# Substitutions in a Minibinder Against a Sigma-70 Factor

The target was a sigma-70 family RNA polymerase sigma factor from Hyphomicrobiales.

Target sequence: MTSDEIELKTLMLASQRGDAASHGALLAKLAPRLRGYYKRRLIGAGRSAEEAEDLVQESLLAVHLKRHTYDPGALFTPWLHAVARYKLIDYLRANKMSRMNVPIDDRNDLMAADDHSSTESTHDMAKLLGRLPRKTRQAIEAVKLEGNSVAETAARYGMSESNVKISVHRGLQALASFIRRDRDA

Starting binder sequence: SDEMARRDSSKILYYLSFIRILSRAIREAEEDGDEDYAEYLRALRRSYYNMLEDVVMQELANS

Modelled complex:
Amino acid sequence: MTSDEIELKTLMLASQRGDAASHGALLAKLAPRLRGYYKRRLIGAGRSAEEAEDLVQESLLAVHLKRHTYDPGALFTPWLHAVARYKLIDYLRANKMSRMNVPIDDRNDLMAADDHSSTESTHDMAKLLGRLPRKTRQAIEAVKLEGNSVAETAARYGMSESNVKISVHRGLQALASFIRRDRDA
Amino acid sequence: SDEMARRDSSKILYYLSFIRILSRAIREAEEDGDEDYAEYLRALRRSYYNMLEDVVMQELANS
């Protein structure tokens, strides 16, 4: 049994028991594996690798929705492969590629990870941050996302270091408030 | 740390993506008249909002 199989199965069993942190960690580990799998399969079917991201997100949703169909006595990666393969076949069928043969034994492709972030996921982040005032957004982007120092950020945007720190703090408070409001709407 | 910050940014991206996909699925269930399924999906989306908020609150506590 591989270390990946043990780790993923452990997270899946905890997810089945309602542990939200383990569920989030599971999905974070699955995404690059699913992305690599779908990119390779889509390219092999003559399609753009860019199409992989919707399949990745739908597969992660399917893992969540179908997690209780997983038999704890079985290996997790074969179950994951079945979910991913069903989504791929359905996608290709809907796009007039239903006669395209998907290799039966492509599980090794699934274990190869791909960490490239999607255009859709980057757009989601930009939409959330775009709700902030410009200076606040710039401070969070520079300090939290790009890893620049407070001093570098202050120099770049013509701000005091104190104002950069305040902007990051207030921006994170505003983001949390936006999230709560959206949740409760 | 930088490692933890990168890991948290990845979680934020995935949670936002799930919220988007669930929002679409909810609209489709509503259009189909499947209100029990739509309600289930709304509860699931709420849990992803909660996880997203938790990550942002962790960053706030660390700032």

All structures and outcomes described here were predicted by a model rather than measured, and real binding may differ.

## Round 1: Positions 17 and 46

With leucine in place of the binder's Ser17 and glutamine in place of Arg46, predicted binding was far less favorable than for the starting design, the initial reference. Ser17 had hydrogen-bonded to target Ser121, and Arg46 had formed a salt bridge with target Asp184. The variant could not be placed reliably on the target, so the cause remained uncertain.

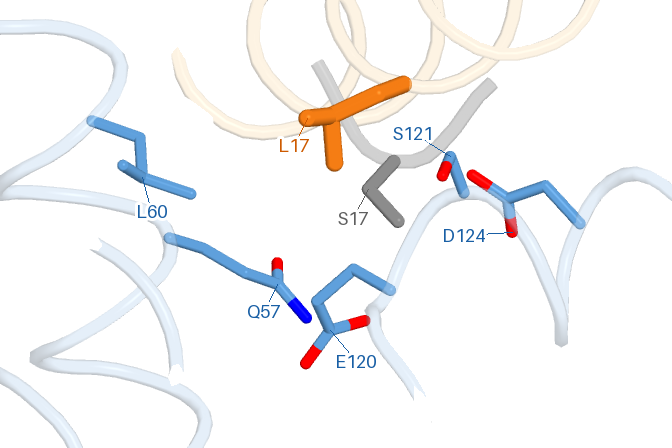
Leucine (orange) in place of binder Ser17 (gray), with target residues including Gln57 and Ser121 in blue. The close-ups each come from a single predicted structure, whose polar contacts are dashed; the description keeps to bonds found in a majority of the models.

## Round 2: Positions 18 and 44

Arginine in place of Phe18 and lysine in place of Leu44 gave a binder predicted to be tighter than the reference. Phe18 had rested against target Leu27, Leu60 and Leu61, and Leu44 against target His64. In a shifted pose, Arg18 hydrogen-bonded to the backbone of target His68, Thr69 and Tyr70, while Lys44 had no lasting partner. Binder Leu16 also gained contact with target Met125.

Removing hydrophobic side chains may have let the binder settle better elsewhere, although neither substitution was tested alone. Both were carried into the new reference.

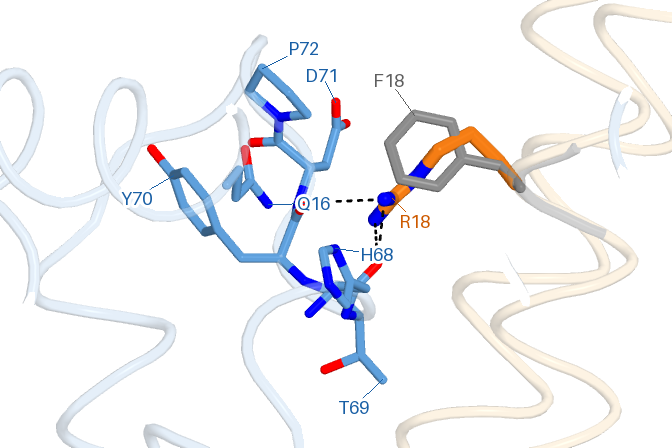
Arginine in place of Phe18, with target His68, Thr69 and Tyr70 and the old binder superimposed on the new pose.

## Round 3: Position 20

Isoleucine in place of Arg20 sent predicted affinity sharply down. Arg20 had lain against target Glu120 and formed a salt bridge with target Asp124. Isoleucine touched target Asp124 and Met125 but offered no charge. Binder Arg24 paired with target Glu120 in the shifted pose, apparently without making up the loss, which suggested that this acidic patch needed its positive partner at position 20.

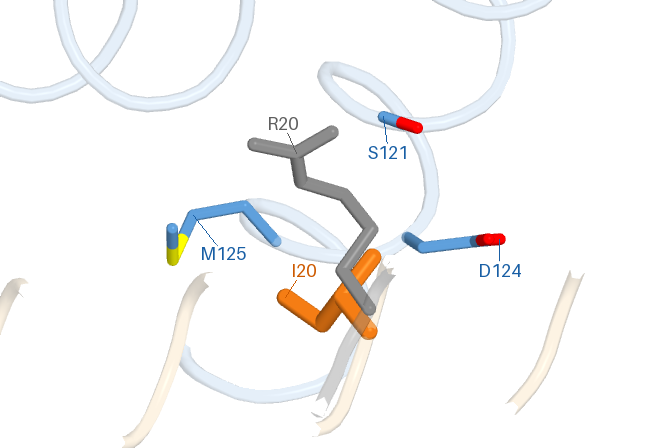
Isoleucine in place of Arg20, with target Asp124 and Met125 and the old binder superimposed.

## Round 4: Positions 12 and 16

For leucine in place of Ile12 and phenylalanine in place of Leu16, the computed verdict on binding was strongly unfavorable. Ile12 had packed against target Met125, which Leu12 only grazed. Phe16 kept the contacts with target Asp124 and Met125 but lost Leu128. Both replacements were hydrophobic, so the problem was probably shape at one or both positions.

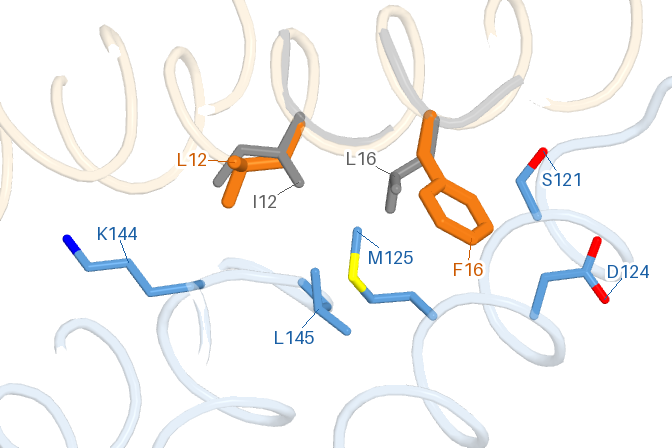
Leucine in place of Ile12 and phenylalanine in place of Leu16, with target Asp124, Met125 and Leu145 and the old binder superimposed.

## Round 5: Positions 18 and 48

Isoleucine in place of Arg18 and leucine in place of Tyr48 produced a binder modelled as far looser than the reference. The hydrogen bonds from Arg18 to the target backbone and from Tyr48 to target Asp71 disappeared. In a different pose, Ile18 lay against target Gln57 and Leu60, and Leu48 brushed Gln57. The added hydrophobic surface may have encouraged a poorer, competing orientation.

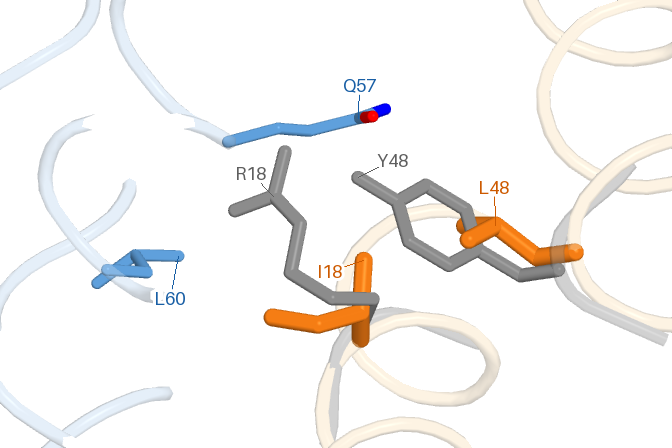
Isoleucine in place of Arg18 and leucine in place of Tyr48, with target Gln57 and Leu60 and the old binder superimposed.

## Round 6: Positions 20 and 36

With asparagine in place of Arg20 and glutamate in place of Asp36, expected affinity fell steeply. The binder took a different pose, in which Asn20 hydrogen-bonded to the backbone of target Asp124 and the salt bridge was gone. Position 36 lost only a marginal contact with target Ile89, making position 20 the likelier cause.

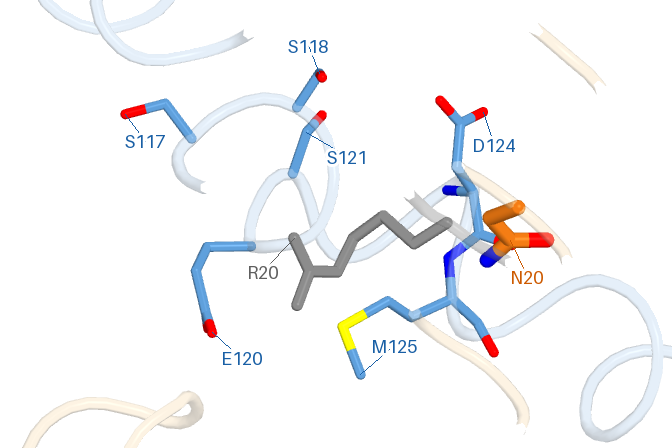
Asparagine in place of Arg20, with target Glu120, Ser121 and Asp124.

## Round 7: Positions 20 and 56

For asparagine in place of Arg20 together with leucine in place of Val56, the binding prediction was highly unfavorable. Asn20 hydrogen-bonded to target Glu120 and Asp124, but a neutral amide could not reproduce the charge pair. Val56 had sat among target Leu172, Ala176 and Ile179, whereas the larger leucine met Leu175 and Ala176. Its effect could not be separated from the loss of arginine.

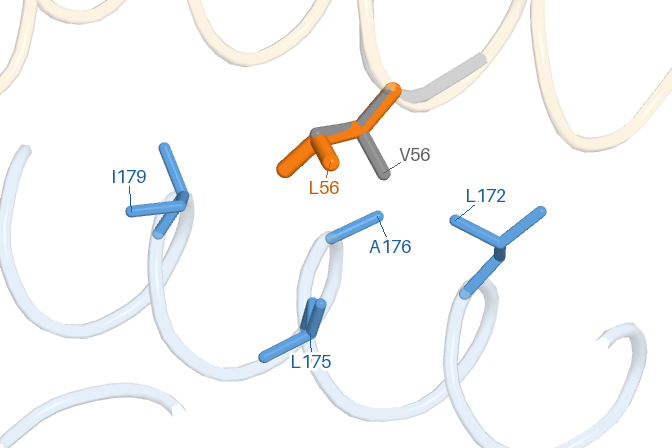
Leucine in place of Val56, with target Leu172, Leu175, Ala176 and Ile179 and the old binder superimposed.

## Round 8: Positions 20 and 48

Serine in place of Arg20 and lysine in place of Tyr48 yielded a binder predicted to be much looser than the reference. In a different pose, the short serine hydrogen-bonded to the backbone of target Ser121, with no salt bridge to Asp124. Lys48 lost the tyrosine's contact with target Asp71. The result again fitted a need for a long, positive side chain at position 20.

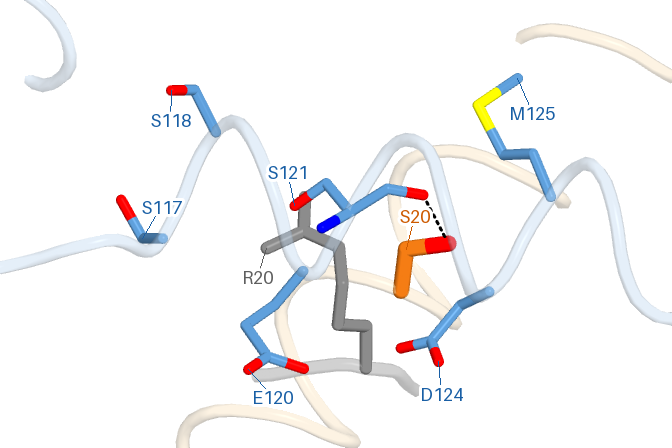
Serine in place of Arg20, with target Glu120, Ser121 and Asp124.

## Round 9: Positions 20 and 59

Asparagine in place of Arg20, combined with tyrosine in place of Glu59, lowered computed affinity greatly. The original residues had formed salt bridges with target Asp124 and Lys144, respectively. No dependable pose emerged for the variant, so the tyrosine's role could not be judged.

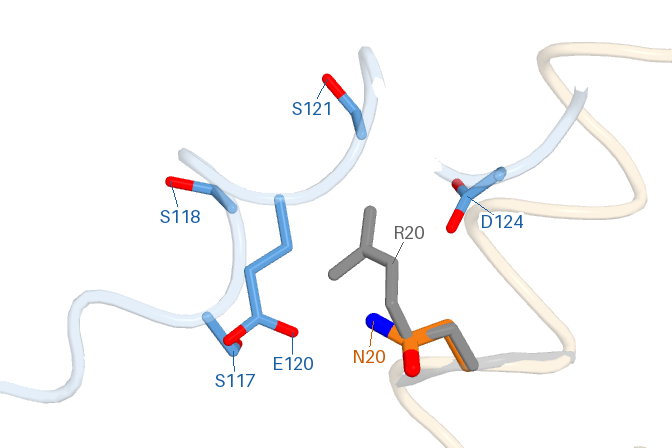
Asparagine in place of Arg20, with target Glu120 and Asp124 and the variant superimposed on the earlier pose.

## Round 10: Positions 9 and 48

For lysine in place of both Ser9 and Tyr48, the predicted verdict on binding was favorable. Ser9 had scarcely reached target Lys144 and Leu145, whereas Lys9 packed against Leu145, plausibly through its long hydrocarbon stem. Lys48 gave up the contact with target Asp71, and the shifted pose lacked the salt bridge from binder Arg46 to target Asp184.

Both lysines entered the reference, their separate contributions unknown. The tolerance of Lys48 here suggested that Ser20 had been the main liability in round 8.

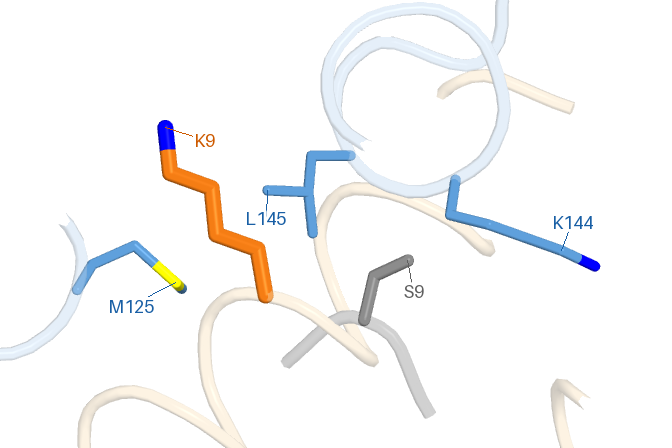
Lysine in place of Ser9, with target Met125, Lys144 and Leu145.

## Round 11: Positions 5 and 16

Tyrosine in place of both Ala5 and Leu16 gave a binder expected to be far looser than the reference. Ala5 had lightly touched the region around target Leu145, while Tyr5 met target Pro103. Tyr16 kept target Asp124 and Leu128 and added Lys127. As the pose shifted, however, binder Lys9, Ile12 and Arg20 lost their packing against target Leu145, Met125 and Glu120, respectively. One or both bulky rings may have displaced the binder's first helix.

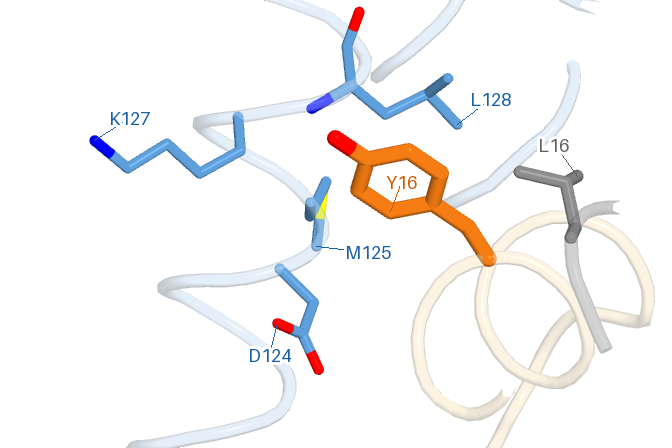
Tyrosine in place of Leu16, with target Asp124, Met125, Lys127 and Leu128.

## Round 12: Position 59

Methionine in place of Glu59 moved predicted affinity up. Like glutamate, it lay against target Lys144 and Leu172 and hydrogen-bonded to Lys144 through its backbone, but it formed no salt bridge. A flexible, nonpolar side chain probably suited the leucine and the lysine's stem better than a carboxylate did. This variant became the reference.

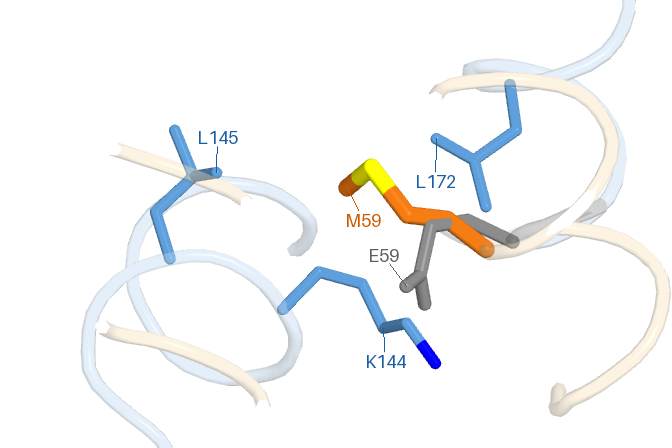
Methionine in place of Glu59, with target Lys144 and Leu172 and the old binder superimposed.

## Round 13: Position 18

For glutamate in place of Arg18, the modelled effect on binding was neutral. In this reference Arg18 only skimmed target Asp105 and Asp109, and Glu18 found no stable partner. Tolerance of a charge reversal suggested that being polar mattered more here than any particular bond. Arg18 was retained.

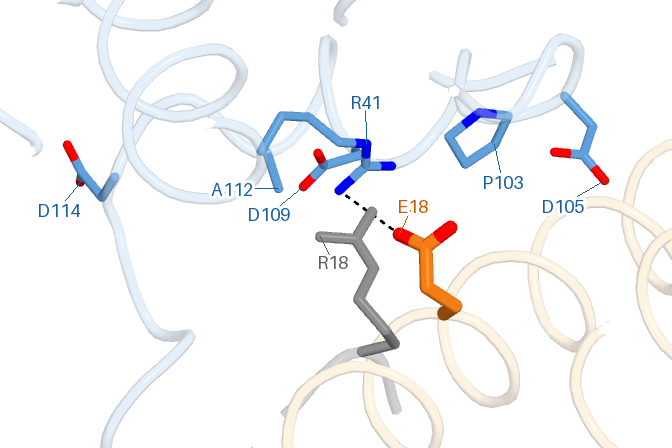
Glutamate in place of Arg18, with target Asp105 and Asp109.

## Round 14: Position 34

Asparagine in place of Asp34 gave a binder predicted to be about as tight as the reference. This loop aspartate had formed a salt bridge with target Arg33 while lying near the like charge of target Asp4. Asparagine engaged neither, so the lost attraction and the relieved repulsion may have cancelled. Asp34 stayed.

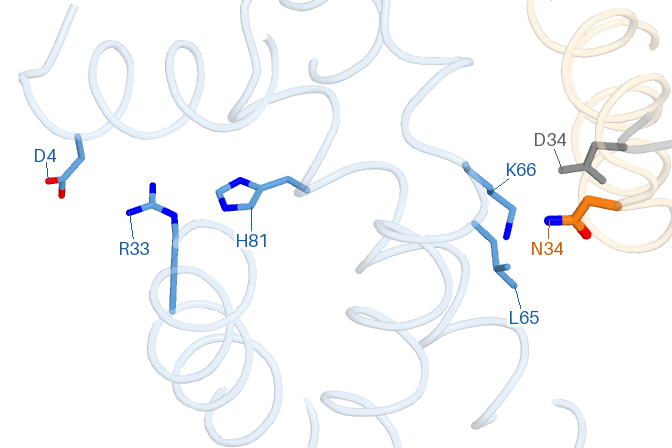
Asparagine in place of Asp34, with target Asp4 and Arg33.

## Round 15: Positions 41 and 59

With phenylalanine in place of Leu41 and leucine in place of Met59, computed affinity was essentially flat. Position 41 lost only a glancing contact with target Met111. Leu59 reproduced methionine's contacts with target Lys144 and Leu172, suggesting that either aliphatic side chain could serve. Neither substitution was kept.

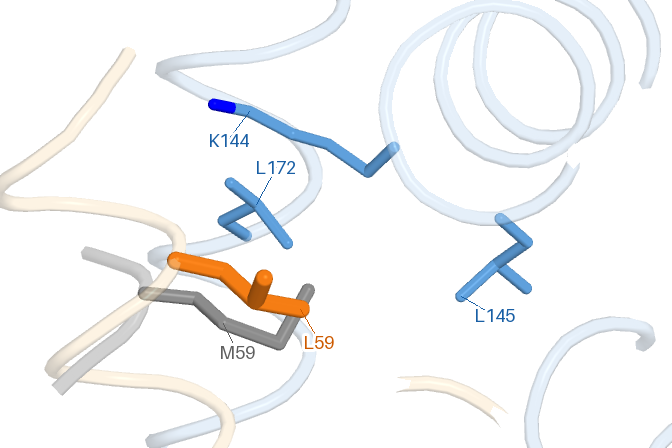
Leucine in place of Met59, with target Lys144, Leu145 and Leu172.

## Round 16: Positions 49 and 63

For phenylalanine in place of Tyr49 and glutamine in place of Ser63, the binding prediction was neutral. Both rings rested against target Asp182 and Arg183, so the hydroxyl appeared dispensable. Gln63 reached target Val168, which serine had only grazed, without evident benefit. The reference was unchanged.

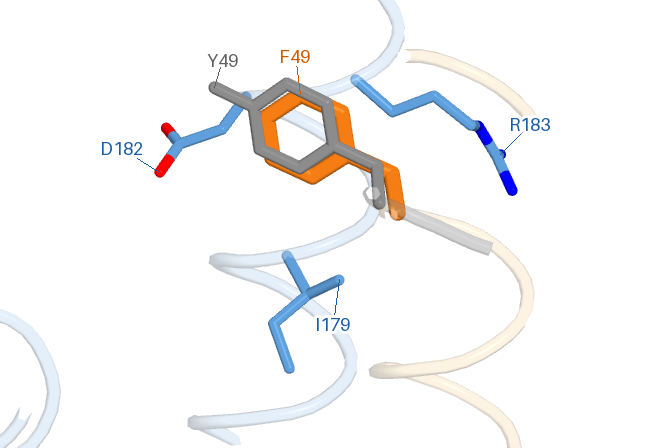
Phenylalanine in place of Tyr49, with target Ile179, Asp182 and Arg183.

## Round 17: Positions 18 and 53

Glutamate in place of Arg18 and tyrosine in place of Glu53 produced a binder expected to hold about as tightly as the reference. Glu18 again had no stable partner. Tyr53 gave up salt bridges with target Arg180 and Arg183 but lay against Ala176 and Arg180, so packing may have offset the lost charge pairing. Neither substitution was adopted.

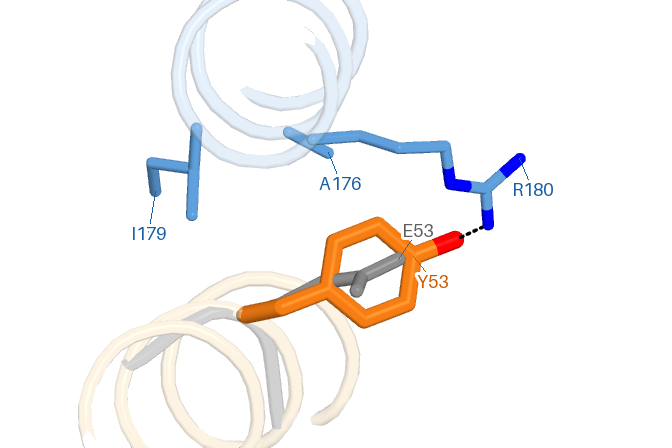
Tyrosine in place of Glu53, with target Ala176 and Arg180 and the old binder superimposed.

## What the Target Wants from a Binder

The best design was the variant from round 12, which carried Lys9, Arg18, Lys44, Lys48 and Met59. It ranked far above the start, and its interface was predicted with confidence.

Final sequence: SDEMARRDKSKILYYLSRIRILSRAIREAEEDGDEDYAEYLRAKRRSKYNMLEDVVMQMLANS

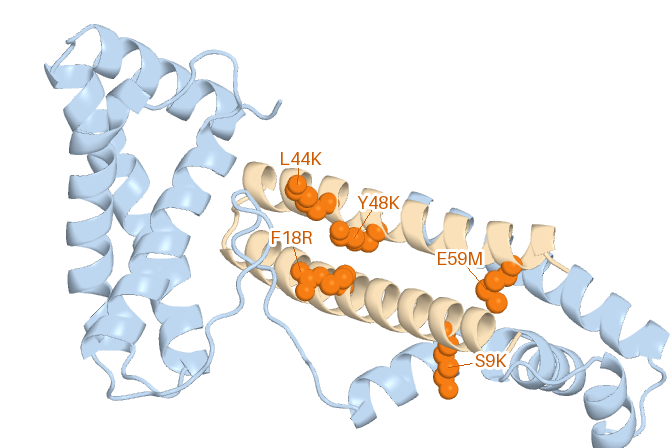
The final complex, with the target in pale blue, the binder in pale orange and the side chains that differ from the start as orange spheres.

On the binder's first helix, the predictions favored arginine at position 20, facing target Glu120 and Asp124; every variant without it fared far worse. They also favored the aliphatic Ile12 and Leu16 against target Met125 and Leu128. Lys9, against target Leu145, belonged to a favorable pair of substitutions.

On the second helix, they favored methionine or leucine at position 59, beside target Lys144 and Leu172. Binder Leu52, Val56 and Leu60 covered the hydrophobic strip of target Leu172, Ala176 and Ile179, although none was varied alone. Near target Arg180 and Arg183, position 49 accepted tyrosine or phenylalanine, and position 53 glutamate or tyrosine.

The predictions disfavored designs with an aromatic ring at position 16 and preferred charged to hydrophobic residues at positions 18, 44 and 48, though both trends rested on paired substitutions. Salt bridges had to be judged individually: the one at position 20 appeared essential, whereas the one at position 59 was better exchanged for a nonpolar contact.